# Reading the interface of a minibinder against 3-dehydroquinate dehydratase

The starting design is a 68-residue minibinder that sits along the edge of a β-sheet in its target, 3-dehydroquinate dehydratase from Alphaproteobacteria. Every structure and binding effect described here is computed rather than measured.

Target sequence: MNDILVINGPNLNMFGKREPEIYGADTLADYEAKIDALCSELGKTCGFFQSNHEGELVTVIQNAVRAGTEDAARAIVINAAAYTHTSIAMRDALSLFLGPKIEVHVSNVMKREQFRHQSFISAVCDGIIVGLGVNSYLLAVRAANDLLDQS

Starting binder: MRITDITIEYTRIPAFDDDDDDDDGTVDVAIATFRYEGDDKEKKMVVPVDPDDEEYIEEYFTGVLNVN

A model of the two together, with the target as the first chain:
Amino acid sequence: MNDILVINGPNLNMFGKREPEIYGADTLADYEAKIDALCSELGKTCGFFQSNHEGELVTVIQNAVRAGTEDAARAIVINAAAYTHTSIAMRDALSLFLGPKIEVHVSNVMKREQFRHQSFISAVCDGIIVGLGVNSYLLAVRAANDLLDQS
Amino acid sequence: MRITDITIEYTRIPAFDDDDDDDDGTVDVAIATFRYEGDDKEKKMVVPVDPDDEEYIEEYFTGVLNVN
């Protein structure tokens, strides 16, 4: 069981490998190292999952609900990437998870194409953080930590 | 879905940067606090700001949040 599960959607495995003007030079592993260091400082455990496949993302969210299992989580930080704008399936899975949920994006999706302005994820999350690079995740981890300590 | 009770705070928050910290490790952000209509749960949205472009930020929040 992880205190905080960080979920990354399609193409996010390409951080540091394309479009550094938008996403910066850090790789996904670099992001994970920084997030894990912050979680350790806060006394929380973090897990990480990335997939290009919508069904795998749905399943990992469902597994996070199952208390007492290795895959359970107390909070979710999620960057659904392109599925942010299309996935009712992930939205429905997130609705089953009752702990804190924070939506994040590395780039400011609202300064990009019009079709990126709609999110199916935001309404089922407690907060939304966009456009701060790795700090979108780090701020989300701090928010999730605070919400977990209030319960 | 429509939002209600929106307030916007402009502030600086801590940022992780272990290589180049010209900004003393902070970033400028706008924090919107709001609710979806019919939902008691308060939500927050955090975005980076250009301090010279407050008009964009207000249009941004009202456009983005009212679409969800």

The binder's third strand pairs with the target's edge strand, with backbone hydrogen bonds from Lys44 and Val46 to target Ile128 and Val130. On one flank, the binder's helix brings Tyr56, Tyr60 and Val64 against target Met110 and Lys111. On the other, binder Ile13 and Phe16 reach the target helix bearing Leu138 and Leu139. Each variant carries one or more swaps in the binder and is compared with the working design, the best one so far.

## 1. V27A+M45N+V46Y

V27A+M45N+V46Y is expected to weaken the complex greatly. Binder Val27 only grazes target Leu132, but the other swaps fall in the pairing strand, where Met45 lies against target Ile128 and Val130, and Val46 against target Ile129 and Leu139. The variant cannot be placed on the target with confidence. A polar asparagine and a bulky tyrosine may suit this greasy surface poorly, though no single swap can be blamed. The starting design stays.

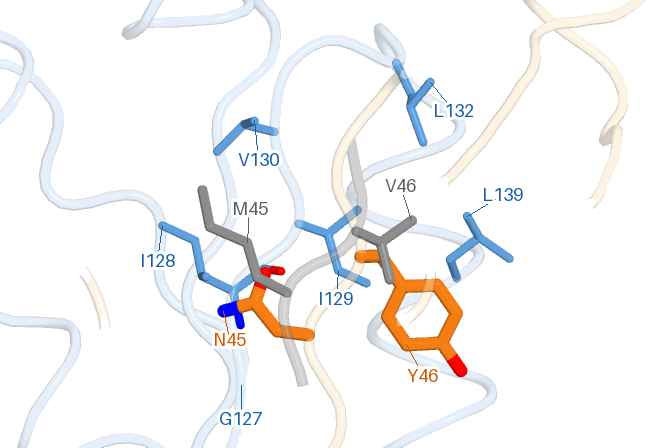
V46Y and M45N near target Ile128, Ile129, Val130 and Leu139, with old side chains in gray, new ones in orange and target residues in blue. Here and below, any dashes link polar atoms that lie close in one sampled model; a bond that most other predictions lack is treated as absent in the text.

## 2. K44T

For the K44T variant, the interface is predicted to bind better. Binder Lys44 makes a backbone hydrogen bond with target Ile128; threonine keeps it and extends the pairing to target Asp126. Binder Met45 and Val47 also reach target Met110, while Lys41 loses its salt bridge to target Asp126. Threonine favors strand geometry and may steady the pairing. K44T enters the working design.

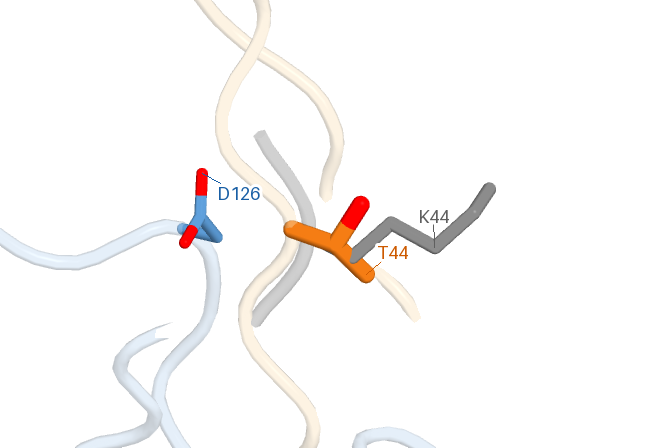
K44T beside target Asp126.

## 3. Y56N

The computed binding call for Y56N is a loss. Tyr56, in the binder's helix, hydrogen-bonds to target Asn108 and rests against target Met110 and Lys111. Asparagine makes no lasting contact, probably because it is too short to cross the gap. The swap is dropped.

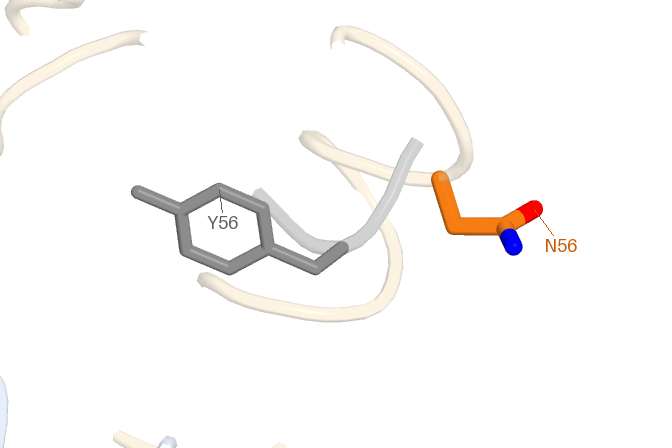
Y56N, with the old binder laid onto the new pose and no target residue near enough to draw.

## 4. D17S+V64F+V67I

D17S+V64F+V67I is expected to strengthen the complex greatly. None of the old residues holds a steady contact in the working design, and neither does the new Ser17. Phe64, in the binder's helix, settles among target Glu103, His105, Val109, Met110, His117, Gln118 and Ser119, and its backbone hydrogen-bonds to those of His117 and Ser119. Binder Ile67 meets target Gln118 and Phe120.

The larger hydrophobic side chains appear to fill space that the valines leave empty. The contacts point toward Phe64, but the swaps arrive together and share the credit. All three are carried forward.

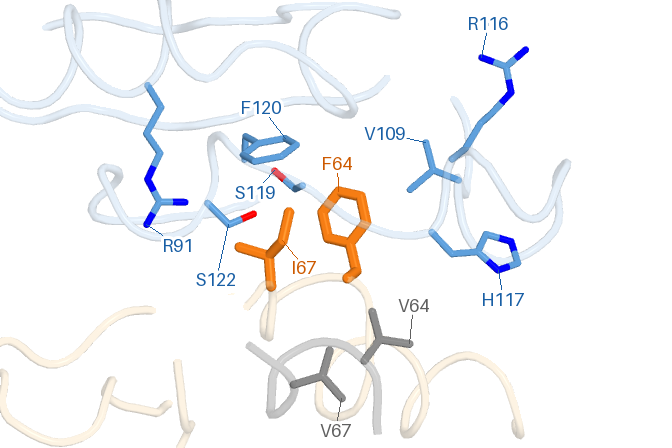
V64F and V67I near target Val109, His117, Ser119 and Phe120, with the old binder laid onto the new pose.

## 5. F16L

For the F16L variant, predicted binding is about the same. Leucine in this binder loop keeps the backbone hydrogen bond to target Asn135 and the contact with target Leu138, giving up only target Lys34. A smaller hydrophobic side chain seems sufficient here. With nothing gained, Phe16 stays.

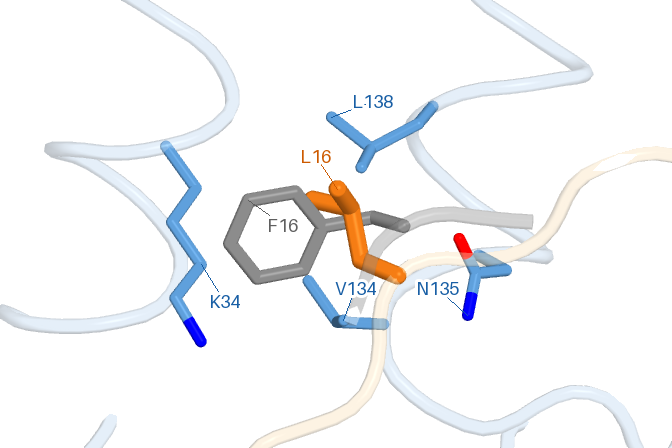
F16L among target Lys34, Val134, Asn135 and Leu138.

## 6. Y60I

The modelled call for Y60I is a loss of binding. Binder Tyr60 hydrogen-bonds to target Asn108 and the backbone of target Val109 and Met110, while lying against Val109, Met110 and Val130. Isoleucine retains only the Met110 contact. Lost ring surface, lost hydrogen bonds or both could be responsible, and this swap cannot separate them. Tyr60 is kept.

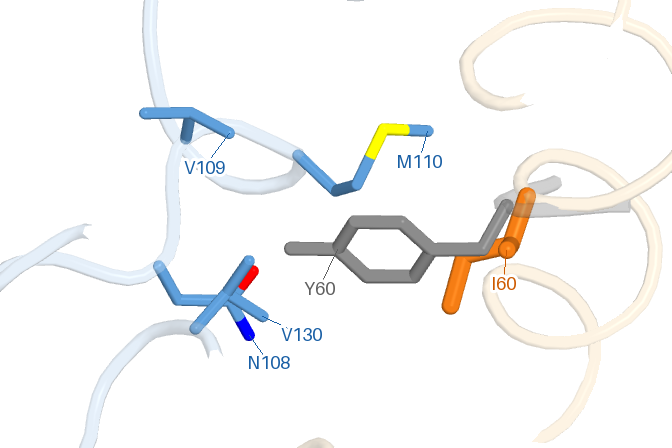
Y60I beside target Asn108, Val109, Met110 and Val130.

## 7. P48G+Y60W+G63R

P48G+Y60W+G63R is expected to leave the complex about as strong as before. Pro48, in the binder's pairing strand, touches target Asn108, Val130, Gly131 and Leu132; glycine trades that packing for a backbone hydrogen bond with Val130. Binder Trp60 gives up the tyrosine's hydrogen bonds and lies against target Met110 and Lys111. Binder Arg63 hydrogen-bonds to target His117, which glycine only brushes. Gains may be offsetting losses, and none of the swaps is adopted.

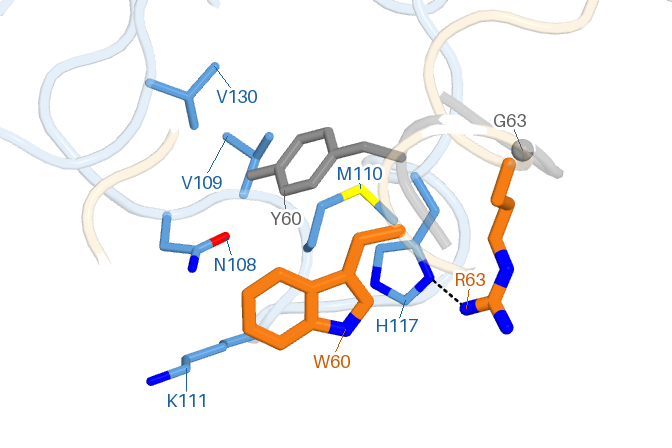
Y60W and G63R near target Asn108, Met110, Lys111 and His117.

## 8. V27L+V47L+Y60W

For the V27L+V47L+Y60W variant, the interface is predicted to bind much as before. Binder Leu27 adds target Asn135 to the existing Leu132 contact, and binder Leu47 touches target Val130 just as valine does. Trp60 again leans on target Met110 and Lys111. These conservative strand swaps seem tolerated in this combination, but the working design is unchanged.

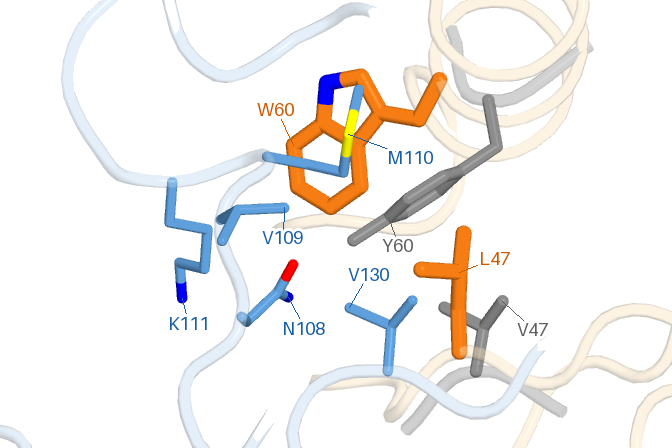
Y60W and V47L near target Val109, Met110, Lys111 and Val130.

## 9. D53E

The predicted call for D53E is weaker binding. Asp53, in a binder loop, hardly reaches target Lys111, whereas the longer glutamate forms a salt bridge with it. Meanwhile, binder Tyr56 loses its packing against target Asn108 and Lys111. An exposed salt bridge competes with water and may not repay the displaced ring contact. Asp53 stays.

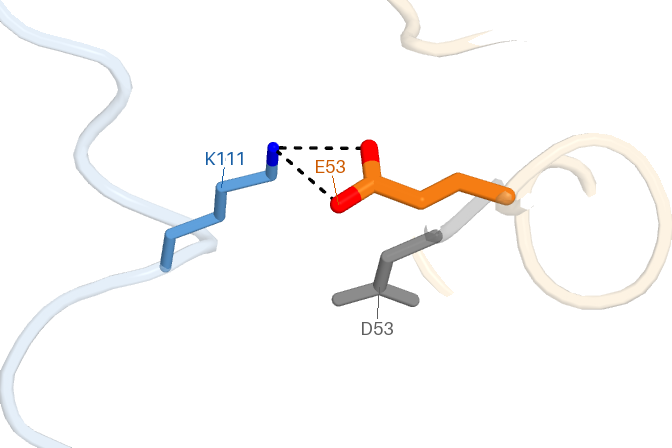
D53E beside target Lys111.

## 10. N66T

N66T is expected to leave binding essentially unchanged. Neither asparagine nor threonine at this binder loop position holds a steady contact with the target, which fits the lack of effect. The swap is not kept.

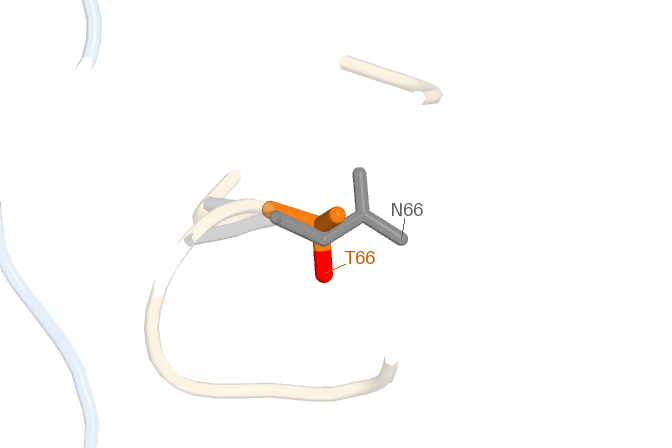
N66T, with no target residue near enough to draw.

## 11. Y60W

For the Y60W variant, computed binding is about the same. On its own, tryptophan again exchanges the tyrosine's hydrogen bonds for packing against target Met110 and Lys111, and binder Asp53 gains a salt bridge to Lys111. Since isoleucine fares worse without those hydrogen bonds while tryptophan does not, a broad aromatic surface is probably what this position needs. The working design keeps Tyr60.

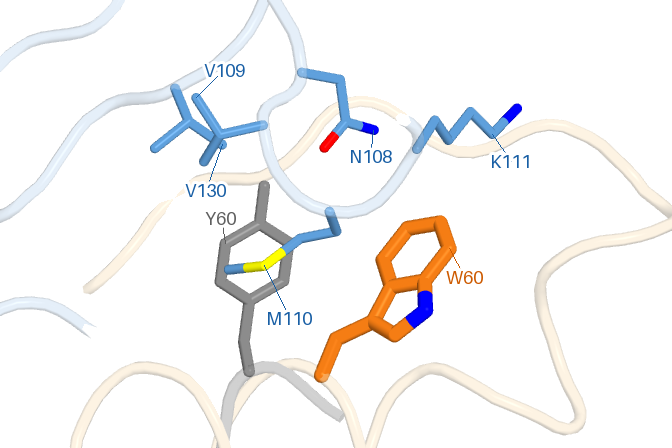
Y60W beside target Asn108, Val109, Met110, Lys111 and Val130.

## 12. T44I

The binding call for T44I is a predicted loss. Isoleucine preserves the backbone hydrogen bonds to target Asp126 and Ile128, so the local contacts do not explain the result. Farther off, binder Tyr56 loses its packing and Tyr60 its hydrogen bond to target Asn108. Isoleucine also favors strands, so that preference cannot fully account for threonine's advantage; small size or polarity may matter too. Thr44 stays.

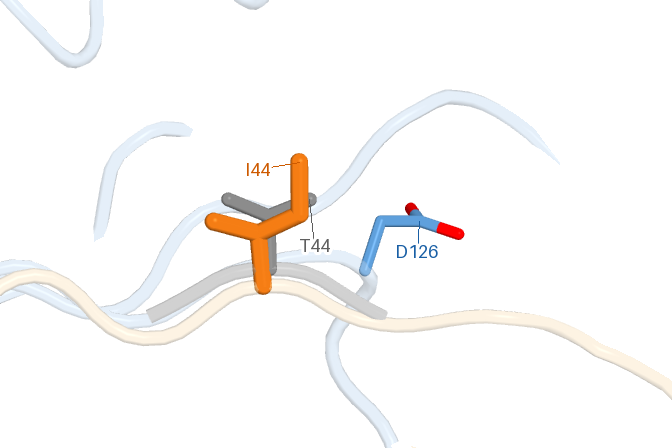
T44I beside target Asp126.

## 13. V27A+P48K+F64Y

V27A+P48K+F64Y is expected to weaken the complex. Binder Ala27 nearly lets go of target Leu132. Binder Lys48 gains backbone hydrogen bonds to target Asn108 and Val130 but loses proline's packing against them. Binder Tyr64 keeps most of the phenylalanine's contacts and adds hydrogen bonds to target Glu103 and His105. Burying a hydroxyl costs it its bonds to water, so the new bonds need not be a net gain, though any of the swaps could cause the decline. All are dropped.

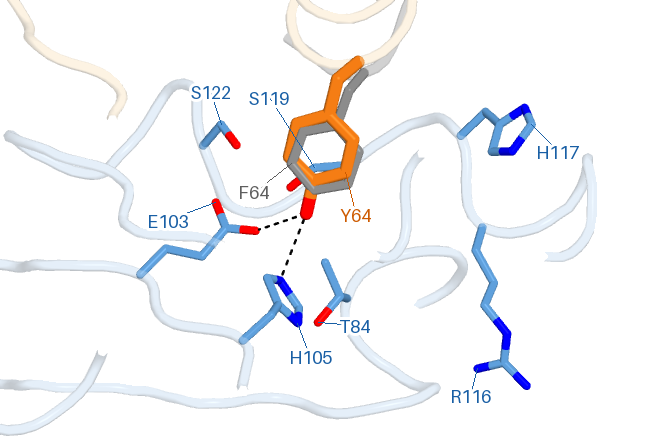
F64Y among target Glu103, His105, His117 and Ser119.

## 14. A15L+D53T+F64I

For the A15L+D53T+F64I variant, the interface is predicted to bind far worse. Binder Leu15 and Thr53 turn glancing contacts into closer ones with target Asn135 and Lys111, respectively. Binder Ile64, however, touches only target Met110 and His117, losing the rest of the pocket and the backbone hydrogen bonds. The underfilled pocket is the likeliest cause, although F64I is not tested alone. The working design stands.

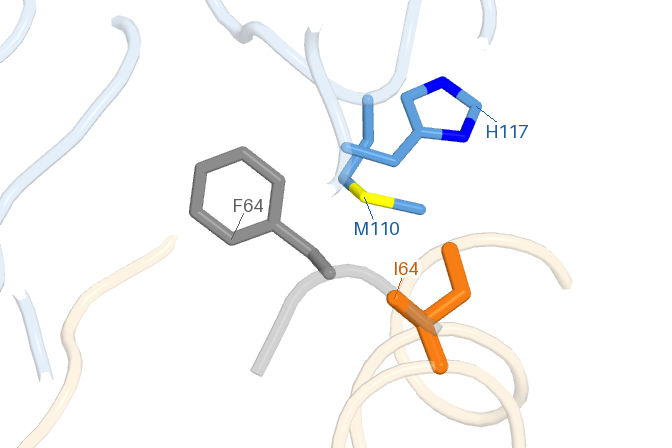
F64I near target Met110 and His117, with the old binder laid onto the new pose.

## 15. Y56E

The computed call for Y56E is a loss of binding. Glutamate might in principle pair with target Lys111, but it makes no steady contact, and the tyrosine's packing on target Asn108 and Lys111 disappears. Binder Asp53 gains a salt bridge to Lys111 as Asp50 loses one, and Tyr60 slips off target Val109. Charge seems a poor substitute for the ring, so Tyr56 stays.

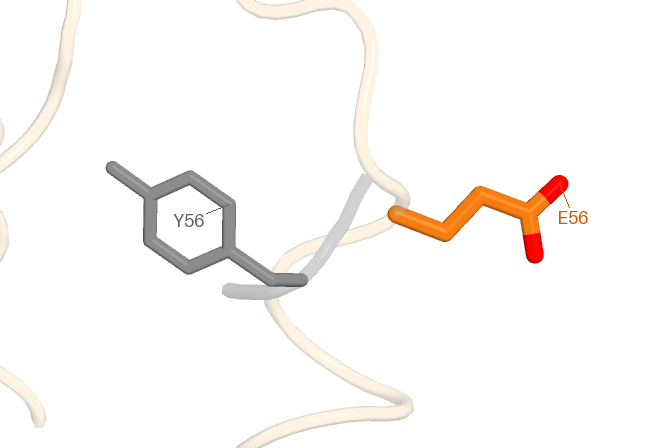
Y56E, with the old binder laid onto the new pose and no target residue near enough to draw.

## 16. F34Q

F34Q is expected to weaken the complex severely. Phe34, in the binder's second strand, rests against target Ile128, and with glutamine no reliable bound arrangement emerges. That contact seems too modest to explain the effect, so the ring may also support the binder's own hydrophobic core. Phe34 is retained.

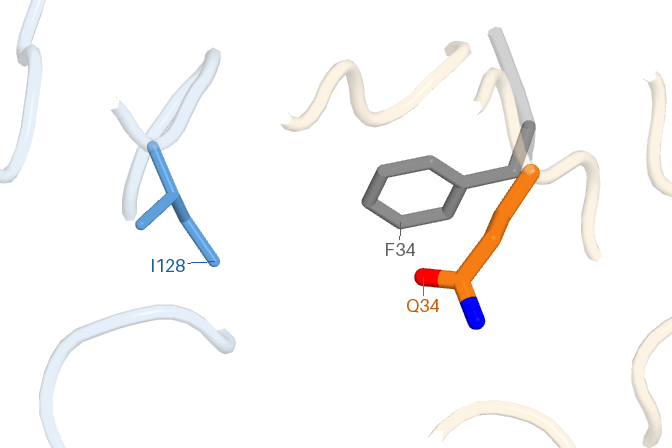
F34Q beside target Ile128.

## 17. Y56H

For the Y56H variant, modelled binding is worse. Histidine is aromatic, but smaller and more polar than tyrosine, and it fails to hold target Asn108 or Lys111. Binder Tyr60 also loses its hydrogen bonds to target Asn108 and Val109. Together with the asparagine and glutamate variants, this suggests that the position needs tyrosine's reach and broad face. The swap is dropped.

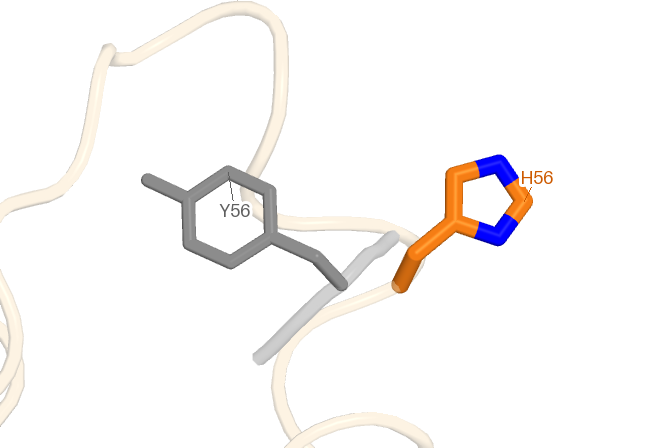
Y56H, with the old binder laid onto the new pose and no target residue near enough to draw.

## 18. P48W

The predicted binding call for P48W is a large loss. Tryptophan still touches target Gly131 and Leu132 and gains a backbone hydrogen bond with Val130, but loses proline's packing on target Asn108 and Val130. Binder Thr44 also loses its pairing with target Asp126. Glycine, lysine and tryptophan all make the new backbone bond, yet only the glycine variant holds level. This suggests limited room, with the caveat that glycine and lysine come with other swaps. Pro48 stays.

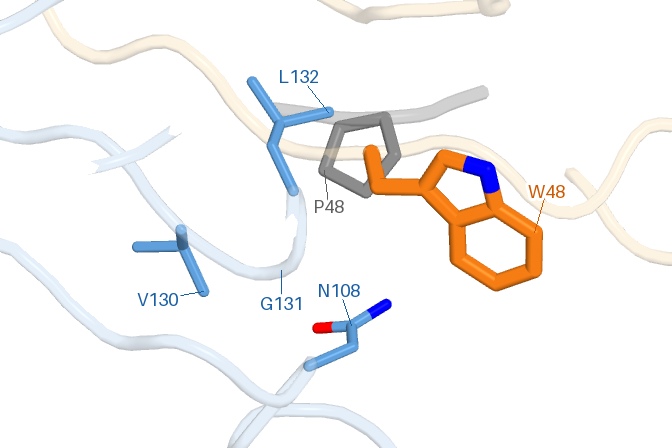
P48W among target Asn108, Val130, Gly131 and Leu132.

## The best design and what the target wants

The best design is variant 4, carrying D17S+K44T+V64F+V67I. It is predicted to bind far better than the starting design, with a confidently modelled interface.

Final binder: MRITDITIEYTRIPAFSDDDDDDDGTVDVAIATFRYEGDDKEKTMVVPVDPDDEEYIEEYFTGFLNIN

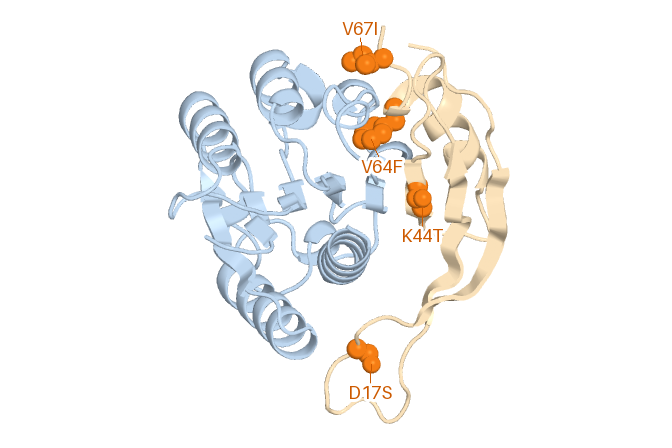
The final complex, with the target in pale blue, the binder in pale orange and side chains that differ from the start as orange spheres.

The predictions favor a binder strand paired with target Asp126, Ile128 and Val130. Threonine is preferred to lysine or isoleucine at binder position 44, followed by hydrophobic residues at 45 to 47 and a compact one such as proline at 48. Behind that strand, they favor keeping binder Phe34.

On the binder's helix, they favor aromatic side chains: tyrosine at 56 against target Asn108 and Lys111, and tyrosine or tryptophan at 60 against target Met110. Phenylalanine at 64, in the pocket bounded by target His105, Val109 and His117, is favored along with isoleucine at 67 beside target Phe120, though their separate contributions are unresolved. Binder positions 16 and 66 tolerate the conservative swaps tried.

The models argue against shrinking the helix's aromatic residues, making position 34 polar, or crowding position 48. They also argue against adding a salt bridge or hydrogen bond at the cost of existing packing.